Side-chain changes in a nanobody against a cupredoxin-like protein

The target is an EfeO-type cupredoxin-like domain-containing protein from Alphaproteobacteria, and the sequence here may be just one domain of it.

Target sequence: MGWSRIRILAVCGAAAAQLIASGPVEAKDEQIFQLNIKGNGVPSHQRTIRVTRGDAASIEAQADRPIVLHVHGLKIELEVKPGVPTRVRIPTRATGRFRVELHERGAAAKADHHGAPLAFVEIMPK

Starting nanobody: EVQLVESGGGLVQAGGSLRLSCVASGITVLSSVIAWYRQPPGNERDWVATIYRDETYYADSVKGRFTVSRDNAKNTLYLQMNSLEPEDTATYYCWDFSNNIWGQGTLVTVSS

Predicted structure:
Amino acid sequence: MGWSRIRILAVCGAAAAQLIASGPVEAKDEQIFQLNIKGNGVPSHQRTIRVTRGDAASIEAQADRPIVLHVHGLKIELEVKPGVPTRVRIPTRATGRFRVELHERGAAAKADHHGAPLAFVEIMPK
Amino acid sequence: EVQLVESGGGLVQAGGSLRLSCVASGITVLSSVIAWYRQPPGNERDWVATIYRDETYYADSVKGRFTVSRDNAKNTLYLQMNSLEPEDTATYYCWDFSNNIWGQGTLVTVSS
């Protein structure tokens, strides 16, 4: 009995558990947020990533050089190769406003005091 | 004045091969981040491959079948496409990441 389909028929002397198996419907409304990183910035329309708590959302990043993206508080650390679209899921359980920071590989680990944030992730209630 | 011009598209039977070219002007392909994208009919553009200096990267769907190369003297990139499948039917574009410049595209049709 692999993934079981348990159905409960309640009432009238026959006790059967009825479990509705989750349907194959998935990813119907995943939001993909682009970050096109050139130098130390992104286009202004990409600077705020706003999602609702519980929504399916991802960042897709590309850069003009090898970098690492870090979203503090969401435990996102993403290596981005030049011109290669790279995705990471945004955890949306907690609400808040989280900084997206750009770090250079290698020397970036040593100089991760990058000043202004690249962008923000805002996870809204409801 | 950045310009990218793709060529080499056409009709080919499944299992066949084509080589696409992307001729650049206004940039030097050796020092640029340039990617190949494709747009299947009625669909969004999909990333295919990228070249940056001596590094090449490929989408999983084309690994082992497609190869990017560069001729610096001609300021040209190539996309060698082997073992073509009907699912490879698309308009193929080259793209300069830094300037956000697309070529006009070249149509590849793979018949079964």
């Amino acid at each position: 009995m692999g993934w079981s389909r348990i159905r409960i028929l309640a009432v009238c002397g026959a006790a059967a558990a009825q479990l509705i198996a989750s349907g194959p419907v998935e990813a119907k409304d995943e939001q993909i947020f682009q970050l096109n990183i050139k130098g130390n910035g992104v286009p202004s329309h990409q600077r705020t990533i706003r999602v609702t708590r519980g929504d399916a959302a991802s960042i897709e990043a590309q850069a003009d050089r090898p970098i690492v993206l870090h979203v503090h508080g969401l435990k996102i650390e993403l290596e981005v190769k030049p011109g290669v679209p790279t995705r990471v899921r945004i955890p949306t359980r907690a609400t808040g406003r989280f900084r997206v920071e750009l770090h250079e590989r290698g020397a970036a680990a040593k100089a991760d005091h990058h000043g202004a944030p690249l962008a923000f992730v805002e996870i809204m209630p409801k | 004045e950045v310009q990218l011009v793709e060529s080499g598209g056409g009709l080919v039977q499944a299992g066949g091969s084509l080589r696409l070219s992307c001729v650049a002007s206004g940039i030097t392909v050796l020092s640029s981040v340039i990617a190949w994208y494709r747009q299947p009919p009625g669909n969004e553009r999909d990333w295919v491959a990228t070249i940056y200096r001596d590094e090449t990267y490929y989408a999983d769907s084309v690994k082992g079948r497609f190869t990017v190369s560069r001729d610096n003297a001609k300021n040209t990139l190539y996309l060698q496409m082997n073992s073509l499948e009907p699912e490879d039917t698309a308009t193929y574009y080259c793209w300069d990441f830094s300037n956000n410049i697309w070529g006009q595209g070249t149509l590849v049709t793979v018949s079964s």

The site spans strand and loop residues, mainly in three stretches of the target: N36 to G39, Q62 to P66, and K81 to P85. Numbering runs sequentially along each chain and follows no antibody scheme. Every structure is a model, and every verdict on binding is computed rather than measured.

At the start, the binder's CDR3 meets the first two stretches, chiefly through F97. Its CDR1, CDR2 and framework W47 face the third. Each mutant is compared with the working design, meaning the best one so far.

Q: Does Y52T+N100R gain or lose predicted affinity relative to the starting design?

A: It loses a great deal, and is dropped. Binder Y52 in CDR2 rests on target P82, while N100 in CDR3 only grazes target K38. The mutant has no reliable modelled placement. Removing an aromatic ring from a proline is a plausible cost, but either change could be responsible.

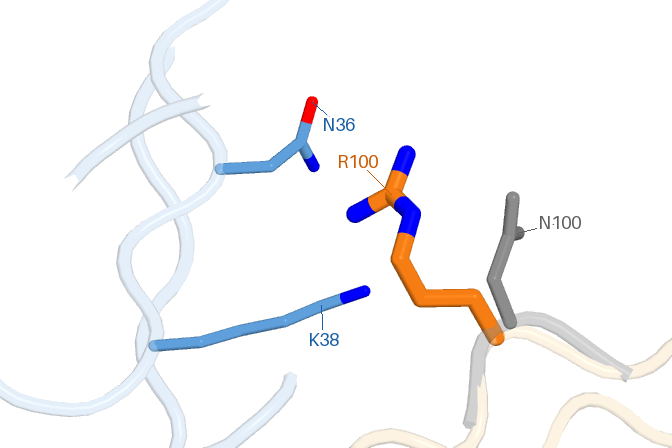
N100R near target N36 and K38, with the old side chain gray, the new one orange and target residues blue. In every panel, a dashed line is a polar contact in that particular model; the text follows the consensus of the predictions, so the two can differ.

Q: Would T28S+V29I be worth keeping?

A: No, predicted binding declines sharply. Neither of these CDR1 positions has a steady target contact beforehand, yet the mutant cannot be placed with confidence. The contacts do not explain this.

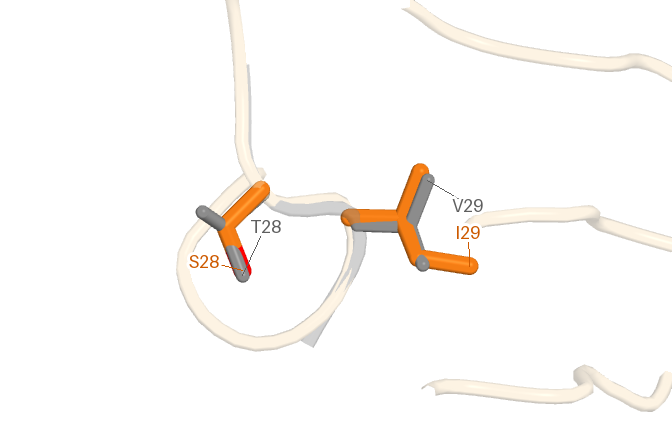
T28S+V29I, with no target residue near enough to draw.

Q: Is Y57F+F97Y predicted to bind more strongly, more weakly or about the same?

A: Much more weakly, with no dependable pose. Binder Y57 in CDR2 lies against target K81 and V84, and binder F97 nestles among target N36 to K38 and Q62 to D64. One ring loses a hydroxyl and the other gains one. The enclosed space at 97 may not welcome that polar group, though the two effects cannot be separated.

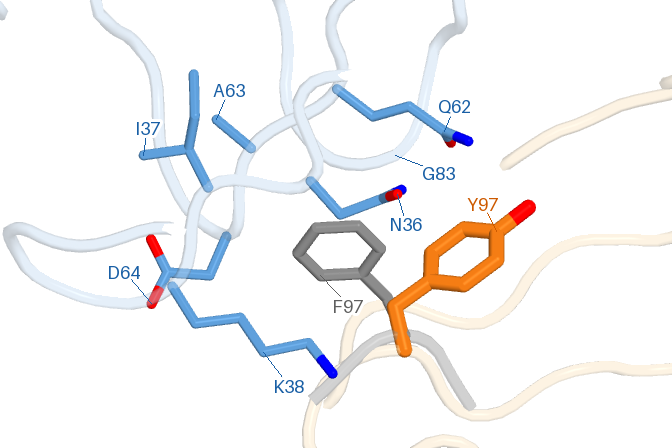
F97Y among target N36 to K38, Q62 to D64 and G83.

Q: Does Y52W+Y57N gain or lose affinity in the model?

A: It gains, and becomes the working design. The larger ring of binder W52 keeps target P82 and also reaches P66. Binder N57 stays against target V84 and forms a hydrogen bond with K81. Covering both prolines and adding a polar contact may each help.

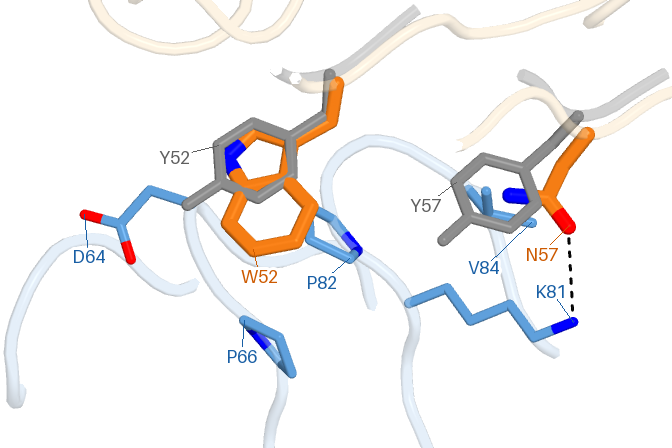
Y52W+Y57N with target D64, P66, K81, P82 and V84.

Q: If V33H+N57Q were adopted, would it help?

A: No, computed binding falls steeply and the pose becomes uncertain. Binder V33 in CDR1 sits between target D64 and P82, where histidine may be too bulky. The longer glutamine at 57 might also misplace the amide that bonds to target K81.

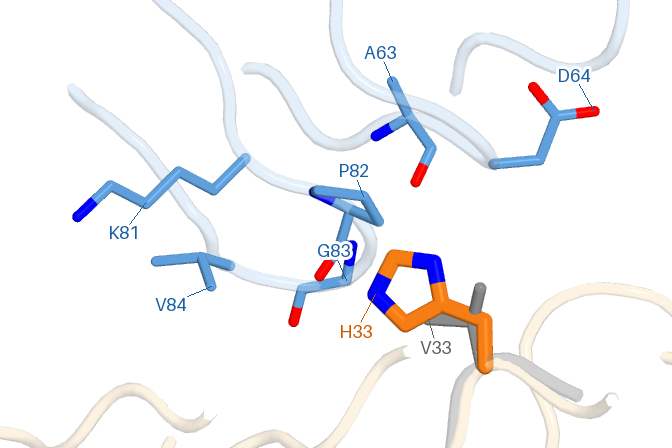
V33H beside target A63, D64 and K81 to V84.

Q: Where does W52G+F97L belong: stronger binder, weaker binder or no change?

A: A far weaker binder, by prediction, and one without a trustworthy placement. Glycine removes the ring covering target P66 and P82, while leucine offers less surface to the region around target K38 and Q62. Giving up both aromatic side chains probably sacrifices too much packing.

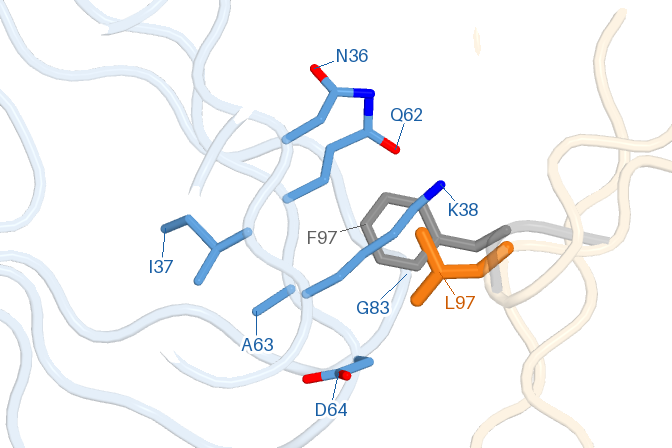
F97L among target N36 to K38, Q62 to D64 and G83.

Q: Does E55Q+S98E raise or lower expected affinity?

A: It lowers it. Binder E55 in CDR2 brushes target P82, whereas Q55 has no lasting contact. In CDR3, E98 retains the backbone hydrogen bond that S98 makes to target K38, but brings a negative charge close to target D64. The binder shifts, and repulsion between the acids is a likely contributor.

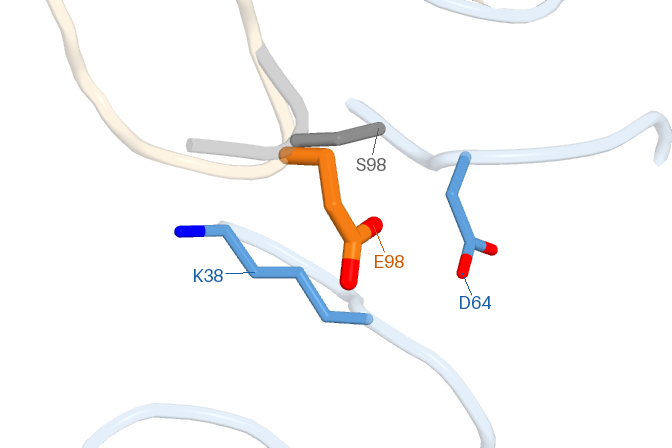
S98E with target K38 and D64.

Q: Would W52K+N57E be worth adopting?

A: No, modelled binding is much poorer, and no convincing pose emerges. Binder E57 might seem a natural partner for target K81, but there is no evidence that they pair. Meanwhile, lysine at 52 lacks the flat face that tryptophan lays on the target's prolines, which may account for the loss.

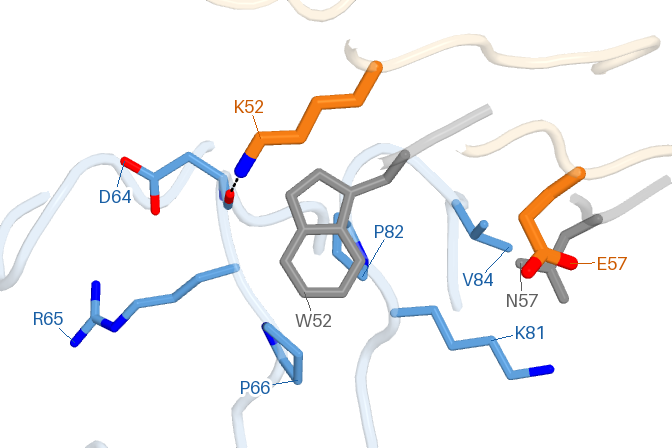
W52K+N57E near target D64 to P66, K81, P82 and V84.

Q: Is S98W+N100E a stronger binder, a weaker one or unchanged?

A: Stronger, as modelled, and both changes join the working design. Binder W98 keeps the backbone bond to target K38 and adds packing against K38 and D64. Binder E100 turns a glancing contact with K38 into a salt bridge.

Elsewhere, binder E55 settles onto target P82, while hydrogen bonds from binder N57 to target K81 and from the binder's F97 backbone to K38 disappear. The gains appear to outweigh these losses. Lysine can accept both kinds of partner, a ring along its hydrocarbon stem and an acid at its charged tip.

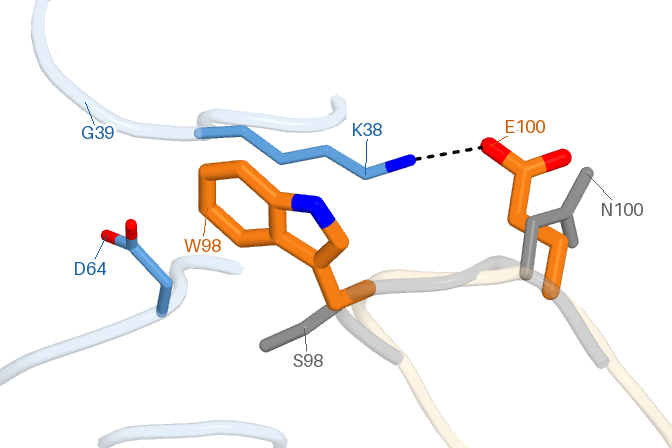
S98W+N100E with target K38, G39 and D64.

Q: Does V33T+T50A gain or lose affinity relative to the working design?

A: It gains predicted affinity and is carried forward. Binder T33, similar in shape to valine, still touches target D64 and P82 but adds a hydrogen bond to the D64 backbone. In CDR2, A50 gives up threonine's bond to the target G83 backbone while staying in contact, and binder W47 now bonds to that backbone. The smaller residue may make room for this exchange, though neither change is tested alone.

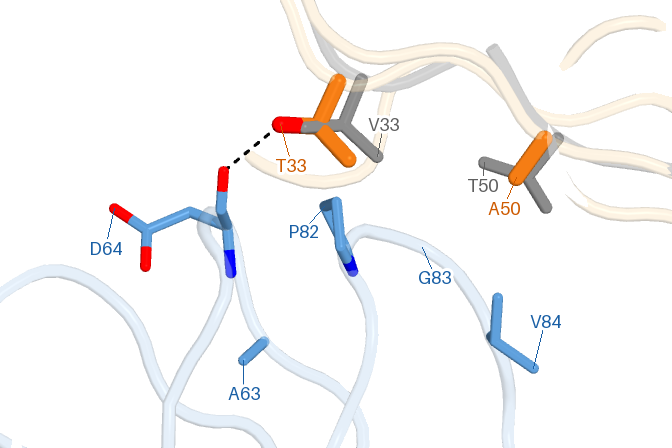
V33T+T50A with target A63, D64 and P82 to V84.

Q: Would F97I+E100P be worth keeping for binding?

A: No, binding is expected to decline. Binder I97 still meets target Q62 to D64 but no longer reaches N36 to K38. Binder P100 only skims target K38, so the salt bridge is gone. A new hydrogen bond from binder W98 to target D64 apparently does not compensate.

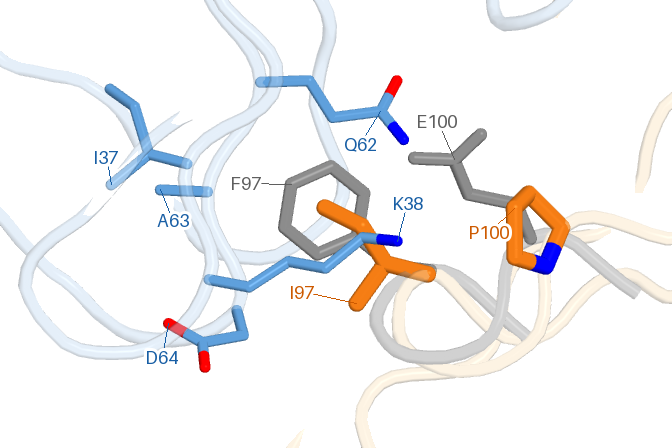
F97I+E100P with target I37, K38 and Q62 to D64.

Q: Which fits T33D+E55M: stronger, weaker or no change?

A: Far weaker in the prediction, with its placement unresolved. In the working design, binder E55 both touches target P82 and forms a salt bridge with target R105, a loop residue. Methionine cannot make that bridge, and aspartate at 33 would put an acid beside target D64. Either could hurt.

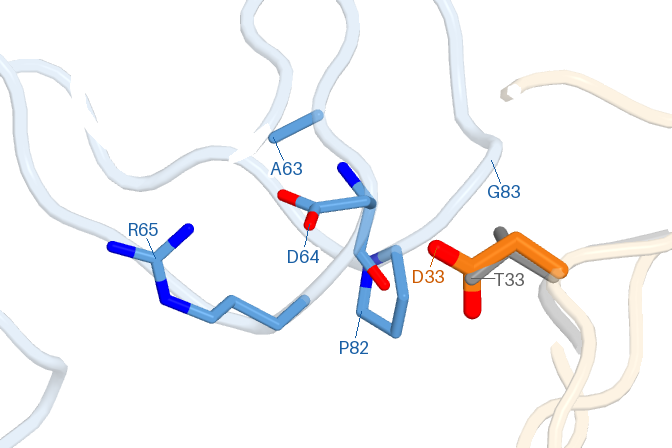
T33D near target A63 to R65, P82 and G83.

Q: Does N57Y+F97W gain or lose computed affinity?

A: It loses heavily. Binder Y57 adds target P82 to its neighbors K81 and V84. Binder W97 keeps phenylalanine's partners and adds a hydrogen bond to target Q62. Binder E100 also gains packing with target K38, although E55 loses its packing with P82. These contacts do not explain so large a drop, and touching more of the target need not mean fitting it better.

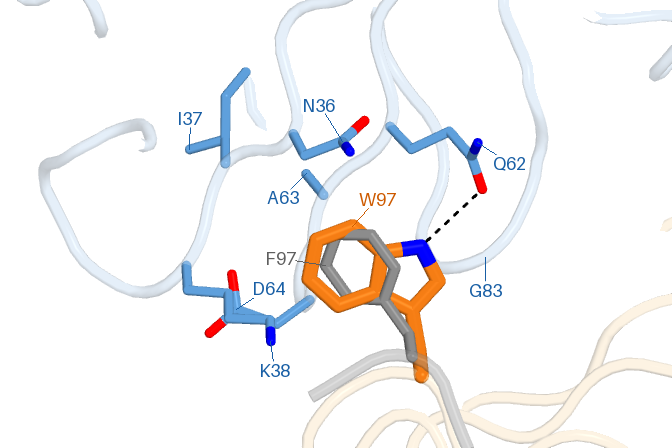
F97W among target N36 to K38, Q62 to D64 and G83.

Q: If A50Y+E55W were adopted, would it pay off?

A: No, predicted binding drops greatly, leaving no reliable pose. Binder A50 lies directly against target G83, probably with little room for tyrosine. Tryptophan at 55 also removes the charge that pairs with target R105.

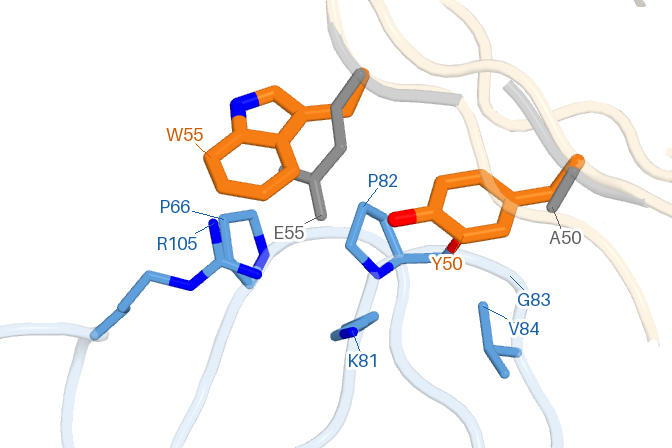
A50Y+E55W near target P66, K81 to V84 and R105.

Q: Does T33I+N57Y count as stronger, weaker or unchanged?

A: Much weaker, in the model. Binder I33 still contacts target D64 and P82 but lacks the hydroxyl for the backbone bond, and binder Y57 again adds contact with P82. The pose moves, binder W52 loses a hydrogen bond it has by now formed with the D64 backbone, and binder E55 comes off P82. Both mutants that restore Y57 lose this E55 contact, suggesting that tyrosine crowds the remodelled CDR2.

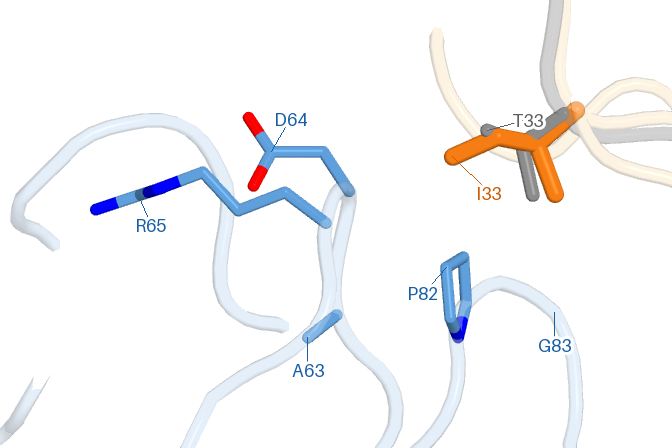
T33I with target A63 to R65, P82 and G83.

Q: Does A50N+N57I gain or lose predicted affinity?

A: It loses by a wide margin, and its position on the target is uncertain. Asparagine at 50 may crowd target G83, while isoleucine at 57 replaces a polar amide with a branched, greasy group beside target K81 and V84.

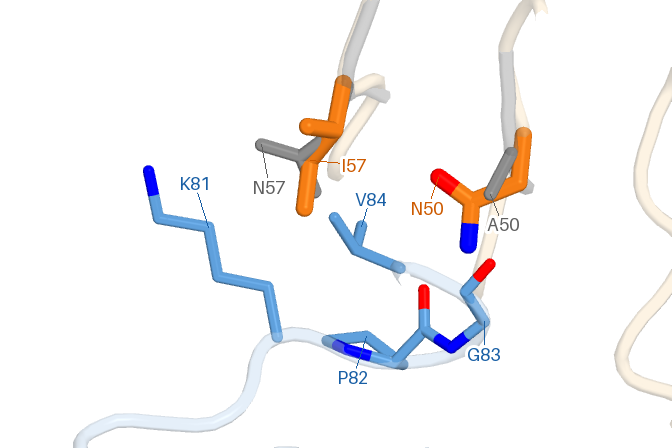
A50N+N57I near target K81 to V84.

The best design overall carries V33T+T50A+Y52W+Y57N+S98W+N100E. It is predicted to bind far better than the start, and its interface is modelled with confidence.

Final sequence: EVQLVESGGGLVQAGGSLRLSCVASGITVLSSTIAWYRQPPGNERDWVAAIWRDETNYADSVKGRFTVSRDNAKNTLYLQMNSLEPEDTATYYCWDFWNEIWGQGTLVTVSS

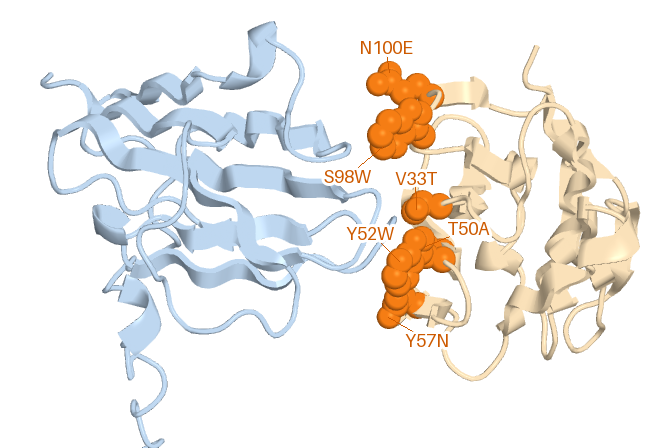
The whole final complex, with the target pale blue, the binder pale orange and side chains that differ from the start as orange spheres.

For this target, the predictions favor well-fitted aromatic rings: binder F97 between the target's K38 and Q62 stretches, W52 across target R65, P66 and P82, W98 against target K38 and D64, and framework W47 on target V84 and P85. They favor acids at binder positions 100 and 55, facing target K38 and R105. Other positions do best with compact side chains: T33 to bond with the target D64 backbone, A50 against target G83, and polar N57 beside target K81 and V84.

Because the changes come in pairs, these single-position preferences are inferences. With that caution, the predictions argue against acids near target D64, bulkier residues at binder positions 33, 50 and 57, removal of the ring at 52 or of either salt bridge, and replacing F97 with any of the larger or smaller side chains tried.